Scientist: The target is a HicA family toxin of a type II toxin-antitoxin system, from an unclassified Idiomarina.

Target sequence: MSAKQKKLDKLLERPKTMKFKDVVSVLESVGFKVYGGGNHGKAYHPEYDVVIILADPHPKKDCKKYFINQVVNLLEELGIKEISQ

Starting nanobody, numbered sequentially: QVQLQESGGGLVQAGGSLRLSCAVSGSISYIASMDWYRQAPGKQRELVASLFSSGYTYYADSVKGRFTITRDNAKNTVYLQMNSLKPEDTAVYYCHALAAFPVGSPIAKTYWGQGTQVTVSS

A model of the two together, with the target as the first chain:
Amino acid sequence: MSAKQKKLDKLLERPKTMKFKDVVSVLESVGFKVYGGGNHGKAYHPEYDVVIILADPHPKKDCKKYFINQVVNLLEELGIKEISQ
Amino acid sequence: QVQLQESGGGLVQAGGSLRLSCAVSGSISYIASMDWYRQAPGKQRELVASLFSSGYTYYADSVKGRFTITRDNAKNTVYLQMNSLKPEDTAVYYCHALAAFPVGSPIAKTYWGQGTQVTVSS
Repeated sequence: MSAKQKKLDKLLERPKTMKFKDVVSVLESVGFKVYGGGNHGKAYHPEYDVVIILADPHPKKDCKKYFINQVVNLLEELGIKEISQ
Repeated sequence: QVQLQESGGGLVQAGGSLRLSCAVSGSISYIASMDWYRQAPGKQRELVASLFSSGYTYYADSVKGRFTITRDNAKNTVYLQMNSLKPEDTAVYYCHALAAFPVGSPIAKTYWGQGTQVTVSS
């Protein structure tokens, strides 16, 4: 199992926290294009036509449970279980 | 419920300028950003510019310093001023609205216009 697939599997387990850069990396691995940064980032998926608003958490760079759950709810709704790239 | 209608596209020579307009109709309780995307033949749609409700603007590196996104709230219209146009700017340009509900949700609903063609000849 690839490192990218392992990170996706970890995210889908709905961890209490996860590093922001790791969540972004997972989103890229399933086909999201990431634009901008800081508090005004976006992840856009051209095949599903969905957008995730990305705000880099401070100071610890850890995404919290609410954000992780919302992202995972979307991925599950789309049926995303495997990396695409 | 929300409708977006682009206008102002056309054919222009390299180095020229165009201003795209996006008329917004209908009502949304909260718009997180108004955006312009573009899609060249055989390529995926890409974000060109965003104007966030905070007033923050984002521009793709390929258009920084040449393109400006603005909004006229009285006319409920978003503009993209495109200066120093290059042949690689040739694409269909789409107006896009990003509605976040509830406020602060990271997952947003998207609204698209029909697109307006911009063709830049050398």

All structures and changes in binding are computed predictions, unconfirmed by measurement.

What does the binder edit Ser54 to Leu do in CDR2?

Colleague: It is predicted to be harmful, so the start remains the running best. Serine hydrogen-bonds to target His40, whereas leucine lacks a hydroxyl and finds no lasting contact.

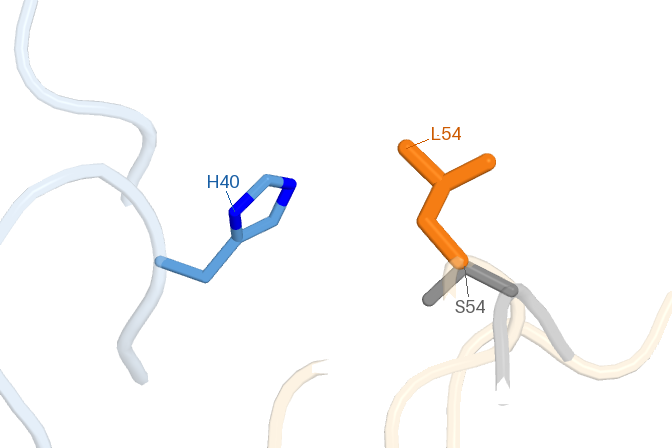
Ser54 to Leu beside target His40, with the old side chain gray, the new one orange and target residues blue. Throughout, dashed lines are the polar contacts of just the one model drawn; the text goes by what most predictions agree on, which may be fewer bonds.

Scientist: And Ala32 to Tyr in CDR1?

Colleague: It scores above the start and becomes the running best. Alanine only grazes target Ile53. Tyrosine packs against it and hydrogen-bonds to the target backbone at Asn39 and Gly41, so its reach and polar tip probably both help.

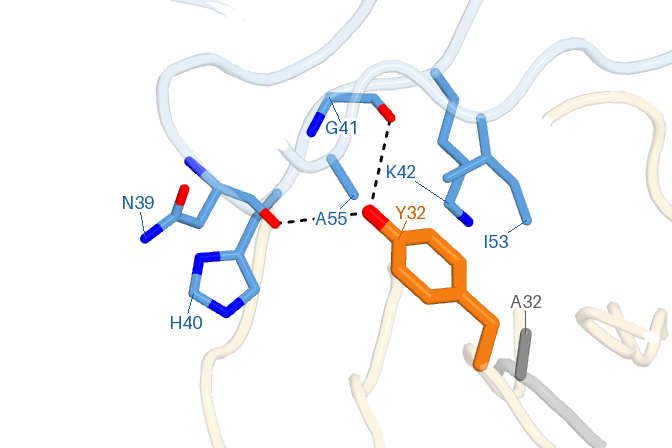
Ala32 to Tyr, with target Asn39, Gly41 and Ile53.

Scientist: What about Phe52 to Gly, Pro106 to Thr and Ala108 to Val together?

Colleague: The variant scores far below the running best, with no reliable pose. Beforehand, Phe52 rests against target His40 and Lys42, while CDR3's Pro106 and Ala108 pair backbone to backbone with target Ile53 and Val51. Both patches may be disturbed, but no single edit can be blamed.

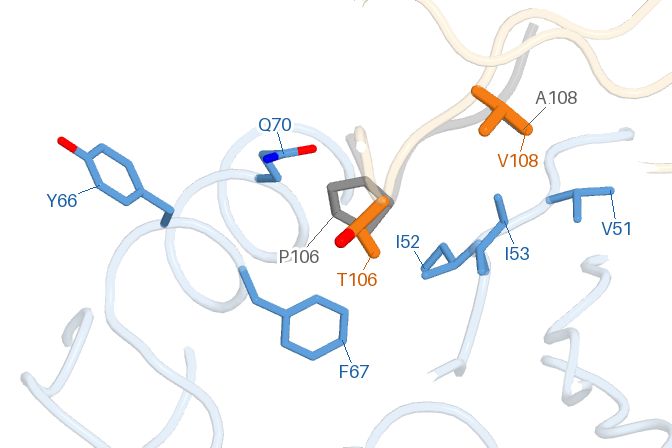
Pro106 to Thr and Ala108 to Val, with target Val51 and Ile53.

Scientist: How do Ser33 to Thr, Ser105 to Asp and Pro106 to Val fare?

Colleague: Together they underperform in silico. Thr33 still hydrogen-bonds to target Lys42, position 105 stays peripheral, and Val106 keeps proline's partners, so the contacts don't explain the decline.

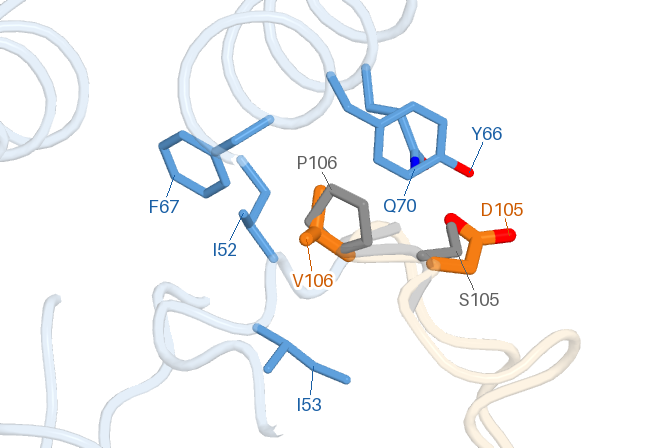
Pro106 to Val and Ser105 to Asp, with target Phe67 and Gln70.

Scientist: And Leu98 to Trp, Ala100 to Tyr and Pro106 to Gln, all in CDR3?

Colleague: That combination is predicted to be very harmful, and no dependable complex emerges. Leu98 had fitted against target Lys42 and Val51, with Ala100 near target Ile53. Three larger side chains may overcrowd this surface.

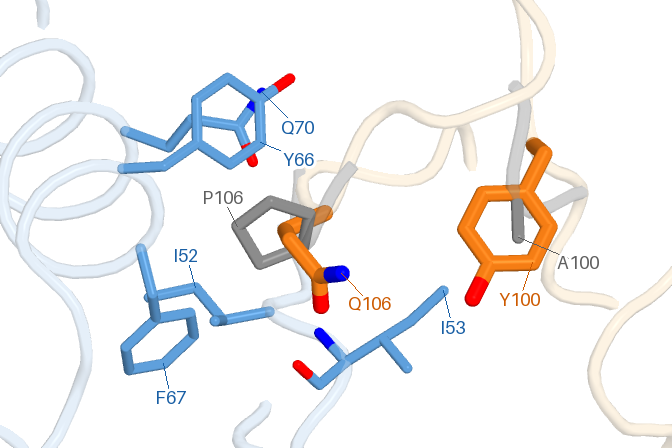
Pro106 to Gln and Ala100 to Tyr, with target Ile53 and Phe67.

Scientist: What happens with Phe52 to Leu alone?

Colleague: It scores below the running best. Leucine still reaches target His40 but not Lys42, and binder Tyr32, Ser54 and Ala108 each lose a hydrogen bond. The flat ring may help seat the wider interface.

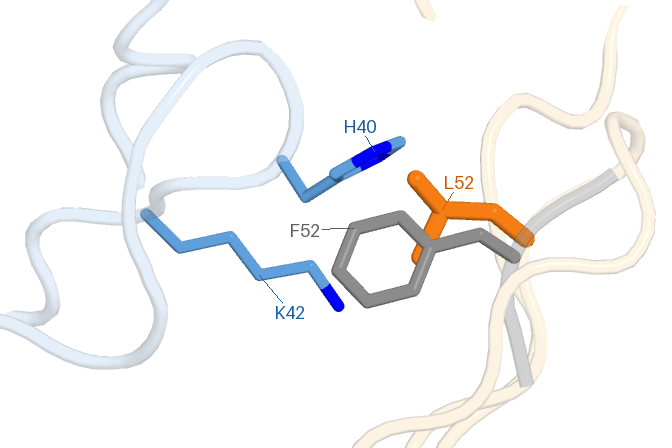
Phe52 to Leu, with target His40 and Lys42.

Scientist: And Ala108 to Tyr?

Colleague: It underperforms badly in silico. Tyrosine still packs against target Ile53, but the backbone bond to target Val51 disappears, and binder Ile107 and Thr110 lose packing. The bulky ring probably pries CDR3 off the target strand.

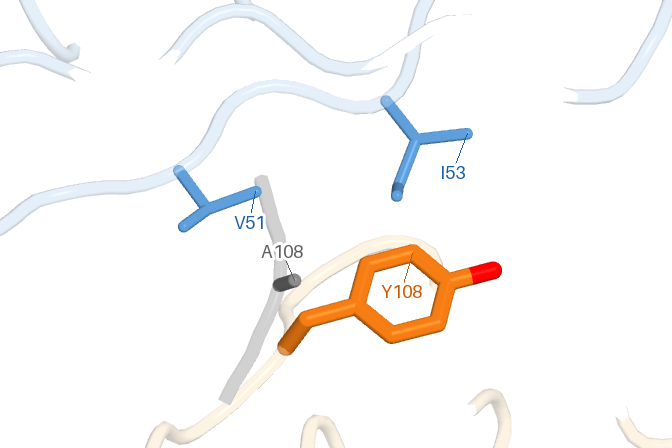
Ala108 to Tyr, with target Val51 and Ile53.

Scientist: What does Ser105 to Asp do by itself?

Colleague: It is predicted to be helpful and joins Tyr32 in the running best. Serine only skims the target, whereas aspartate hydrogen-bonds to Gln70 on the target helix, whose amide is a plausible partner for a carboxylate.

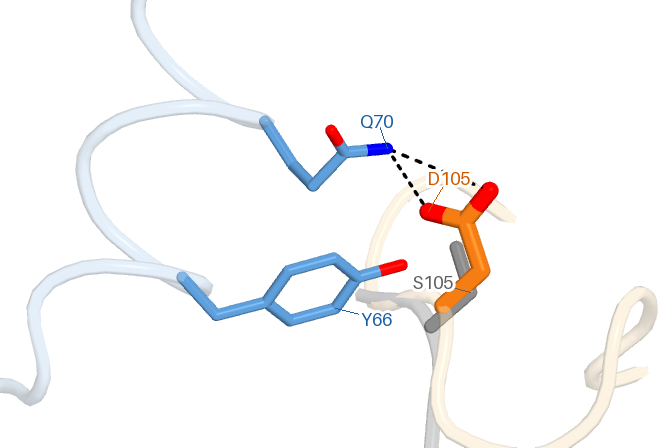
Ser105 to Asp, with target Tyr66 and Gln70.

Scientist: And Ser33 to Thr by itself?

Colleague: This variant scores below the running best. The hydrogen bond to target Lys42 fades to a glancing contact. Threonine kept that bond in the earlier combination, so its extra methyl may make the geometry less dependable without forbidding it.

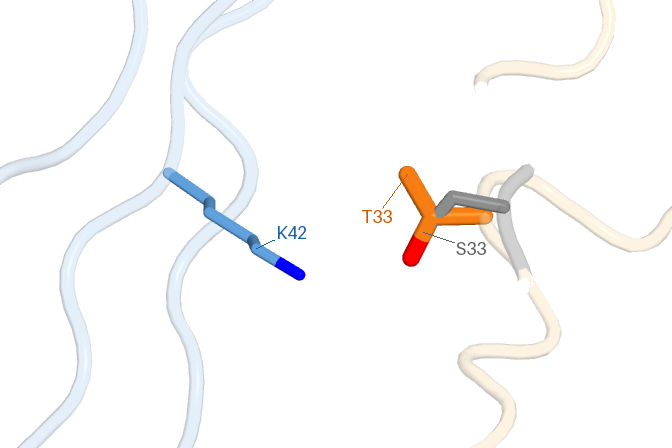
Ser33 to Thr, with target Lys42.

Scientist: What about Ser54 to Lys, Ala100 to Ile and Pro106 to Ser?

Colleague: Together they are predicted to be very harmful. Ile100 gains packing against target Ile53, but position 54 lets go of target His40, and position 106 of target Gln70. Binder Leu47 also loses its backbone bond with target Tyr35. The edits' individual shares are unclear.

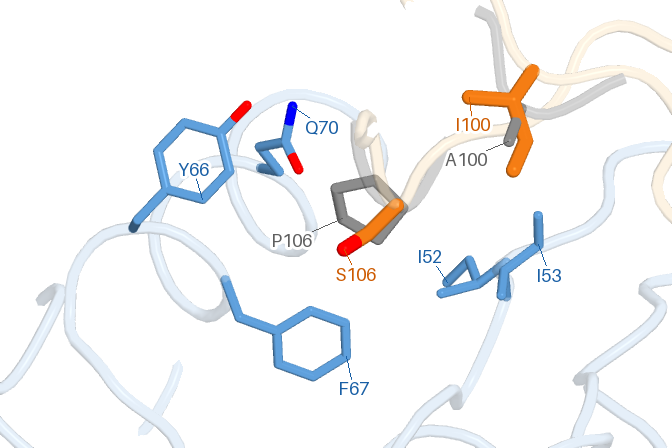
Pro106 to Ser and Ala100 to Ile, with target Ile53 and Gln70.

Scientist: How does Ser54 to Leu fare with Tyr32 and Asp105 present?

Colleague: It again underperforms in silico. The hydrogen bond to target His40 is lost as before, suggesting that a small polar residue suits this spot better than a greasy one.

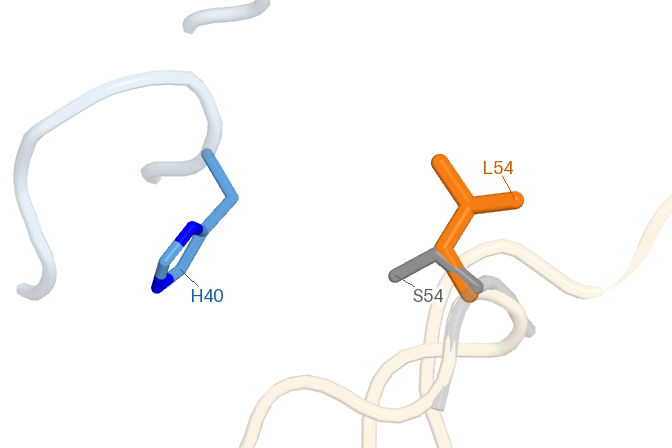
Ser54 to Leu, with target His40.

Scientist: And His96 to Lys, Leu98 to Glu and Asp105 to Tyr?

Colleague: The variant outperforms the running best in silico, and all three edits carry forward. Glu98 keeps leucine's packing against target Val51 and adds a salt bridge to target Lys42. Lys96 lies loosely near target Asp49. Tyr105 trades the bond to target Gln70 for packing against target Ile53 and a backbone hydrogen bond with target Tyr66. The charge pair is an appealing explanation, but it isn't isolated.

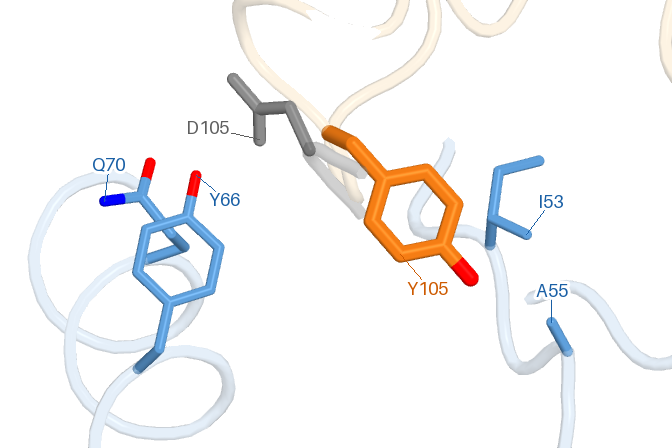
Asp105 to Tyr, with target Ile53, Tyr66 and Gln70.

Scientist: What comes of Ser50 to Lys, Phe52 to Leu and Pro106 to Thr?

Colleague: They score far below the running best, leaving no trustworthy pose. Ser50 had hydrogen-bonded to target Lys42, so a lysine there may be crowded or repelled. Losing the phenylalanine and proline rings could also contribute.

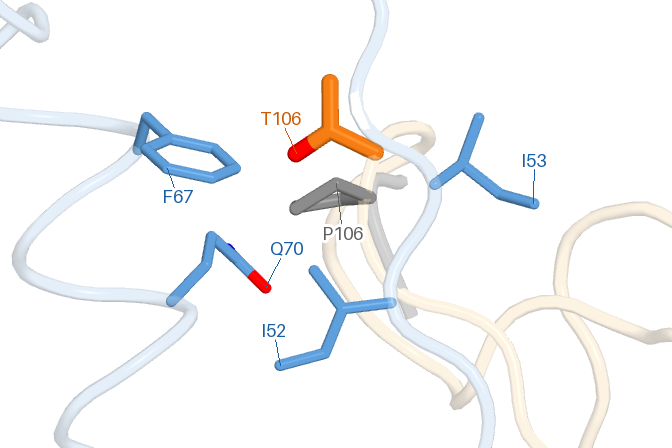
Pro106 to Thr, with target Ile53, Phe67 and Gln70.

Scientist: And Ile107 to Val?

Colleague: It is predicted to be very harmful. Valine still touches target Leu74, but binder Tyr32 loses its bond to target Gly41, and binder Ala100 leaves target Ile53. The shorter side chain may shift the binder's seating, though the contacts hardly explain so large a drop.

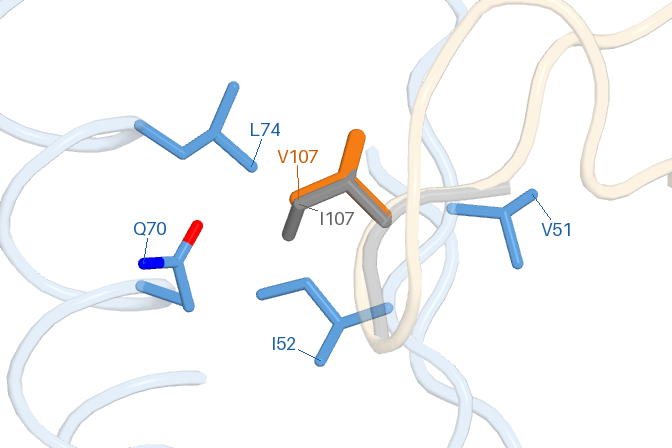
Ile107 to Val, with target Ile52 and Leu74.

Scientist: What about Ser50 to Trp?

Colleague: It underperforms severely in silico. Tryptophan spreads over target Tyr35, Gly36, Gly41 and Lys42, but sacrifices the hydrogen bond to that lysine, while binder Tyr32, Tyr37 and Tyr56 lose contacts. Added bulk apparently cannot replace a well-placed hydroxyl.

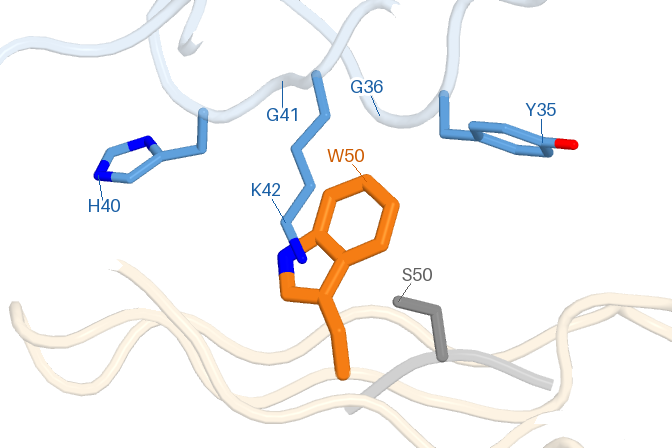
Ser50 to Trp, with target Tyr35, Gly36 and Lys42.

Scientist: How does Pro106 to Lys do?

Colleague: It scores below the running best. The backbone bond to target Ile53 survives, but packing against target Ile52 and Ile53 goes, and neighbouring binder Tyr105 changes partners. Proline's rigid ring probably helps shape the loop.

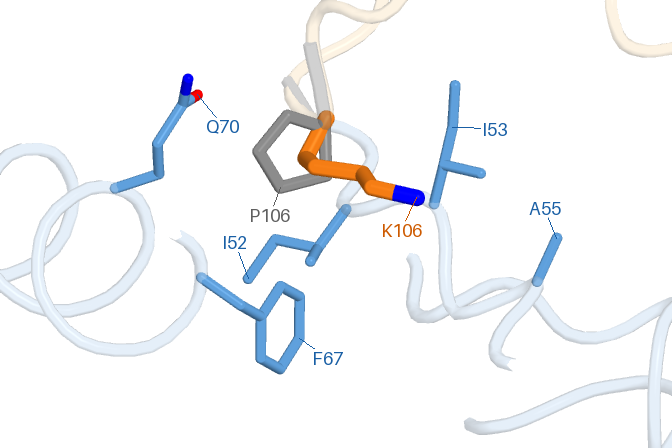
Pro106 to Lys, with target Ile52, Ile53 and Phe67.

Scientist: And Tyr105 to Asp?

Colleague: It is predicted to be helpful and is kept. Aspartate only brushes the target this time, so its earlier bond to target Gln70 cannot be the whole reason it is favored. Binder Tyr32 and Ile107 gain packing while other contacts lapse, leaving the cause uncertain.

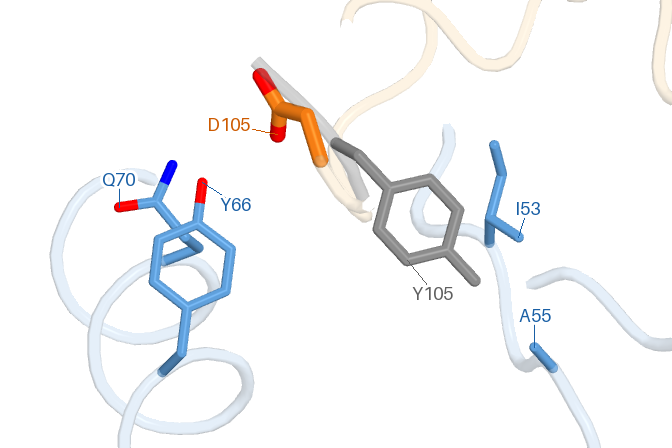
Tyr105 to Asp, with target Ile53, Tyr66 and Gln70.

Scientist: What does Phe52 to Trp do?

Colleague: It underperforms in silico. Tryptophan keeps target His40, Gly41 and Lys42 but loses Tyr35 and Gly36. Binder Ser54 and Tyr56 gain hydrogen bonds, yet Tyr32 loses its hold on target His40 and Gly41. Since leucine also scores lower, phenylalanine seems the closest fit.

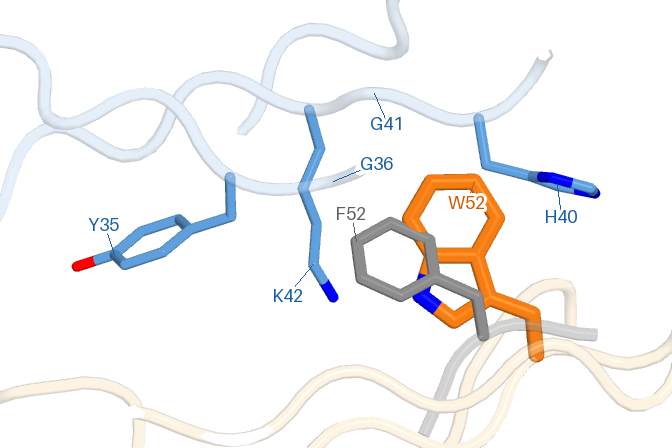
Phe52 to Trp, with target Tyr35, His40 and Lys42.

Scientist: Which design is best overall?

Colleague: The one carrying Ala32 to Tyr, His96 to Lys, Leu98 to Glu and Ser105 to Asp. It scores far above the start, with a confidently predicted interface.

Final sequence: QVQLQESGGGLVQAGGSLRLSCAVSGSISYIYSMDWYRQAPGKQRELVASLFSSGYTYYADSVKGRFTITRDNAKNTVYLQMNSLKPEDTAVYYCKAEAAFPVGDPIAKTYWGQGTQVTVSS

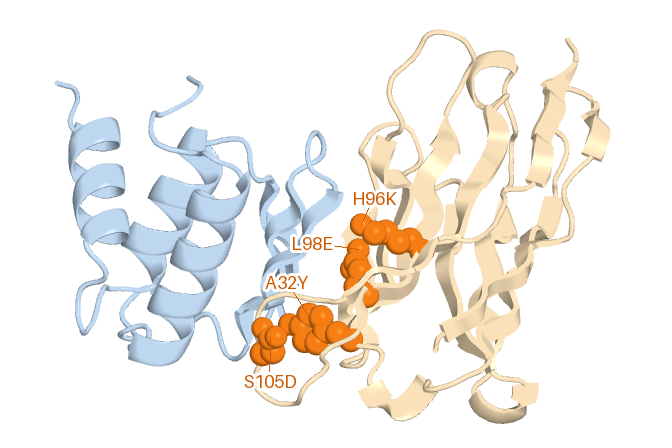
The final complex, with the target pale blue, the binder pale orange and side chains that differ from the start as orange spheres.

Scientist: What does this target want from a binder?

Colleague: The predictions favor surrounding target Lys42 with small hydroxyls and acids: binder Ser33, Ser50, Asp35 and Glu98. Binder Lys96 adds a salt bridge to target Asp49 in the final model, though Lys96 and Glu98 earn credit only as a pair. Around target His40 and Gly41, they favor the binder's aromatic Tyr32 and Phe52, with a small Ser54.

Along the target strand, binder Pro106 and a compact Ala108 supply backbone pairing, while Ile107 packs against the target helix. Aspartate is the preferred residue tried at 105, despite little direct contact.

The predictions argue against bulk at binder positions 50 and 108, leucine at 54, threonine at 33, resizing Phe52, shortening Ile107 and replacing Pro106.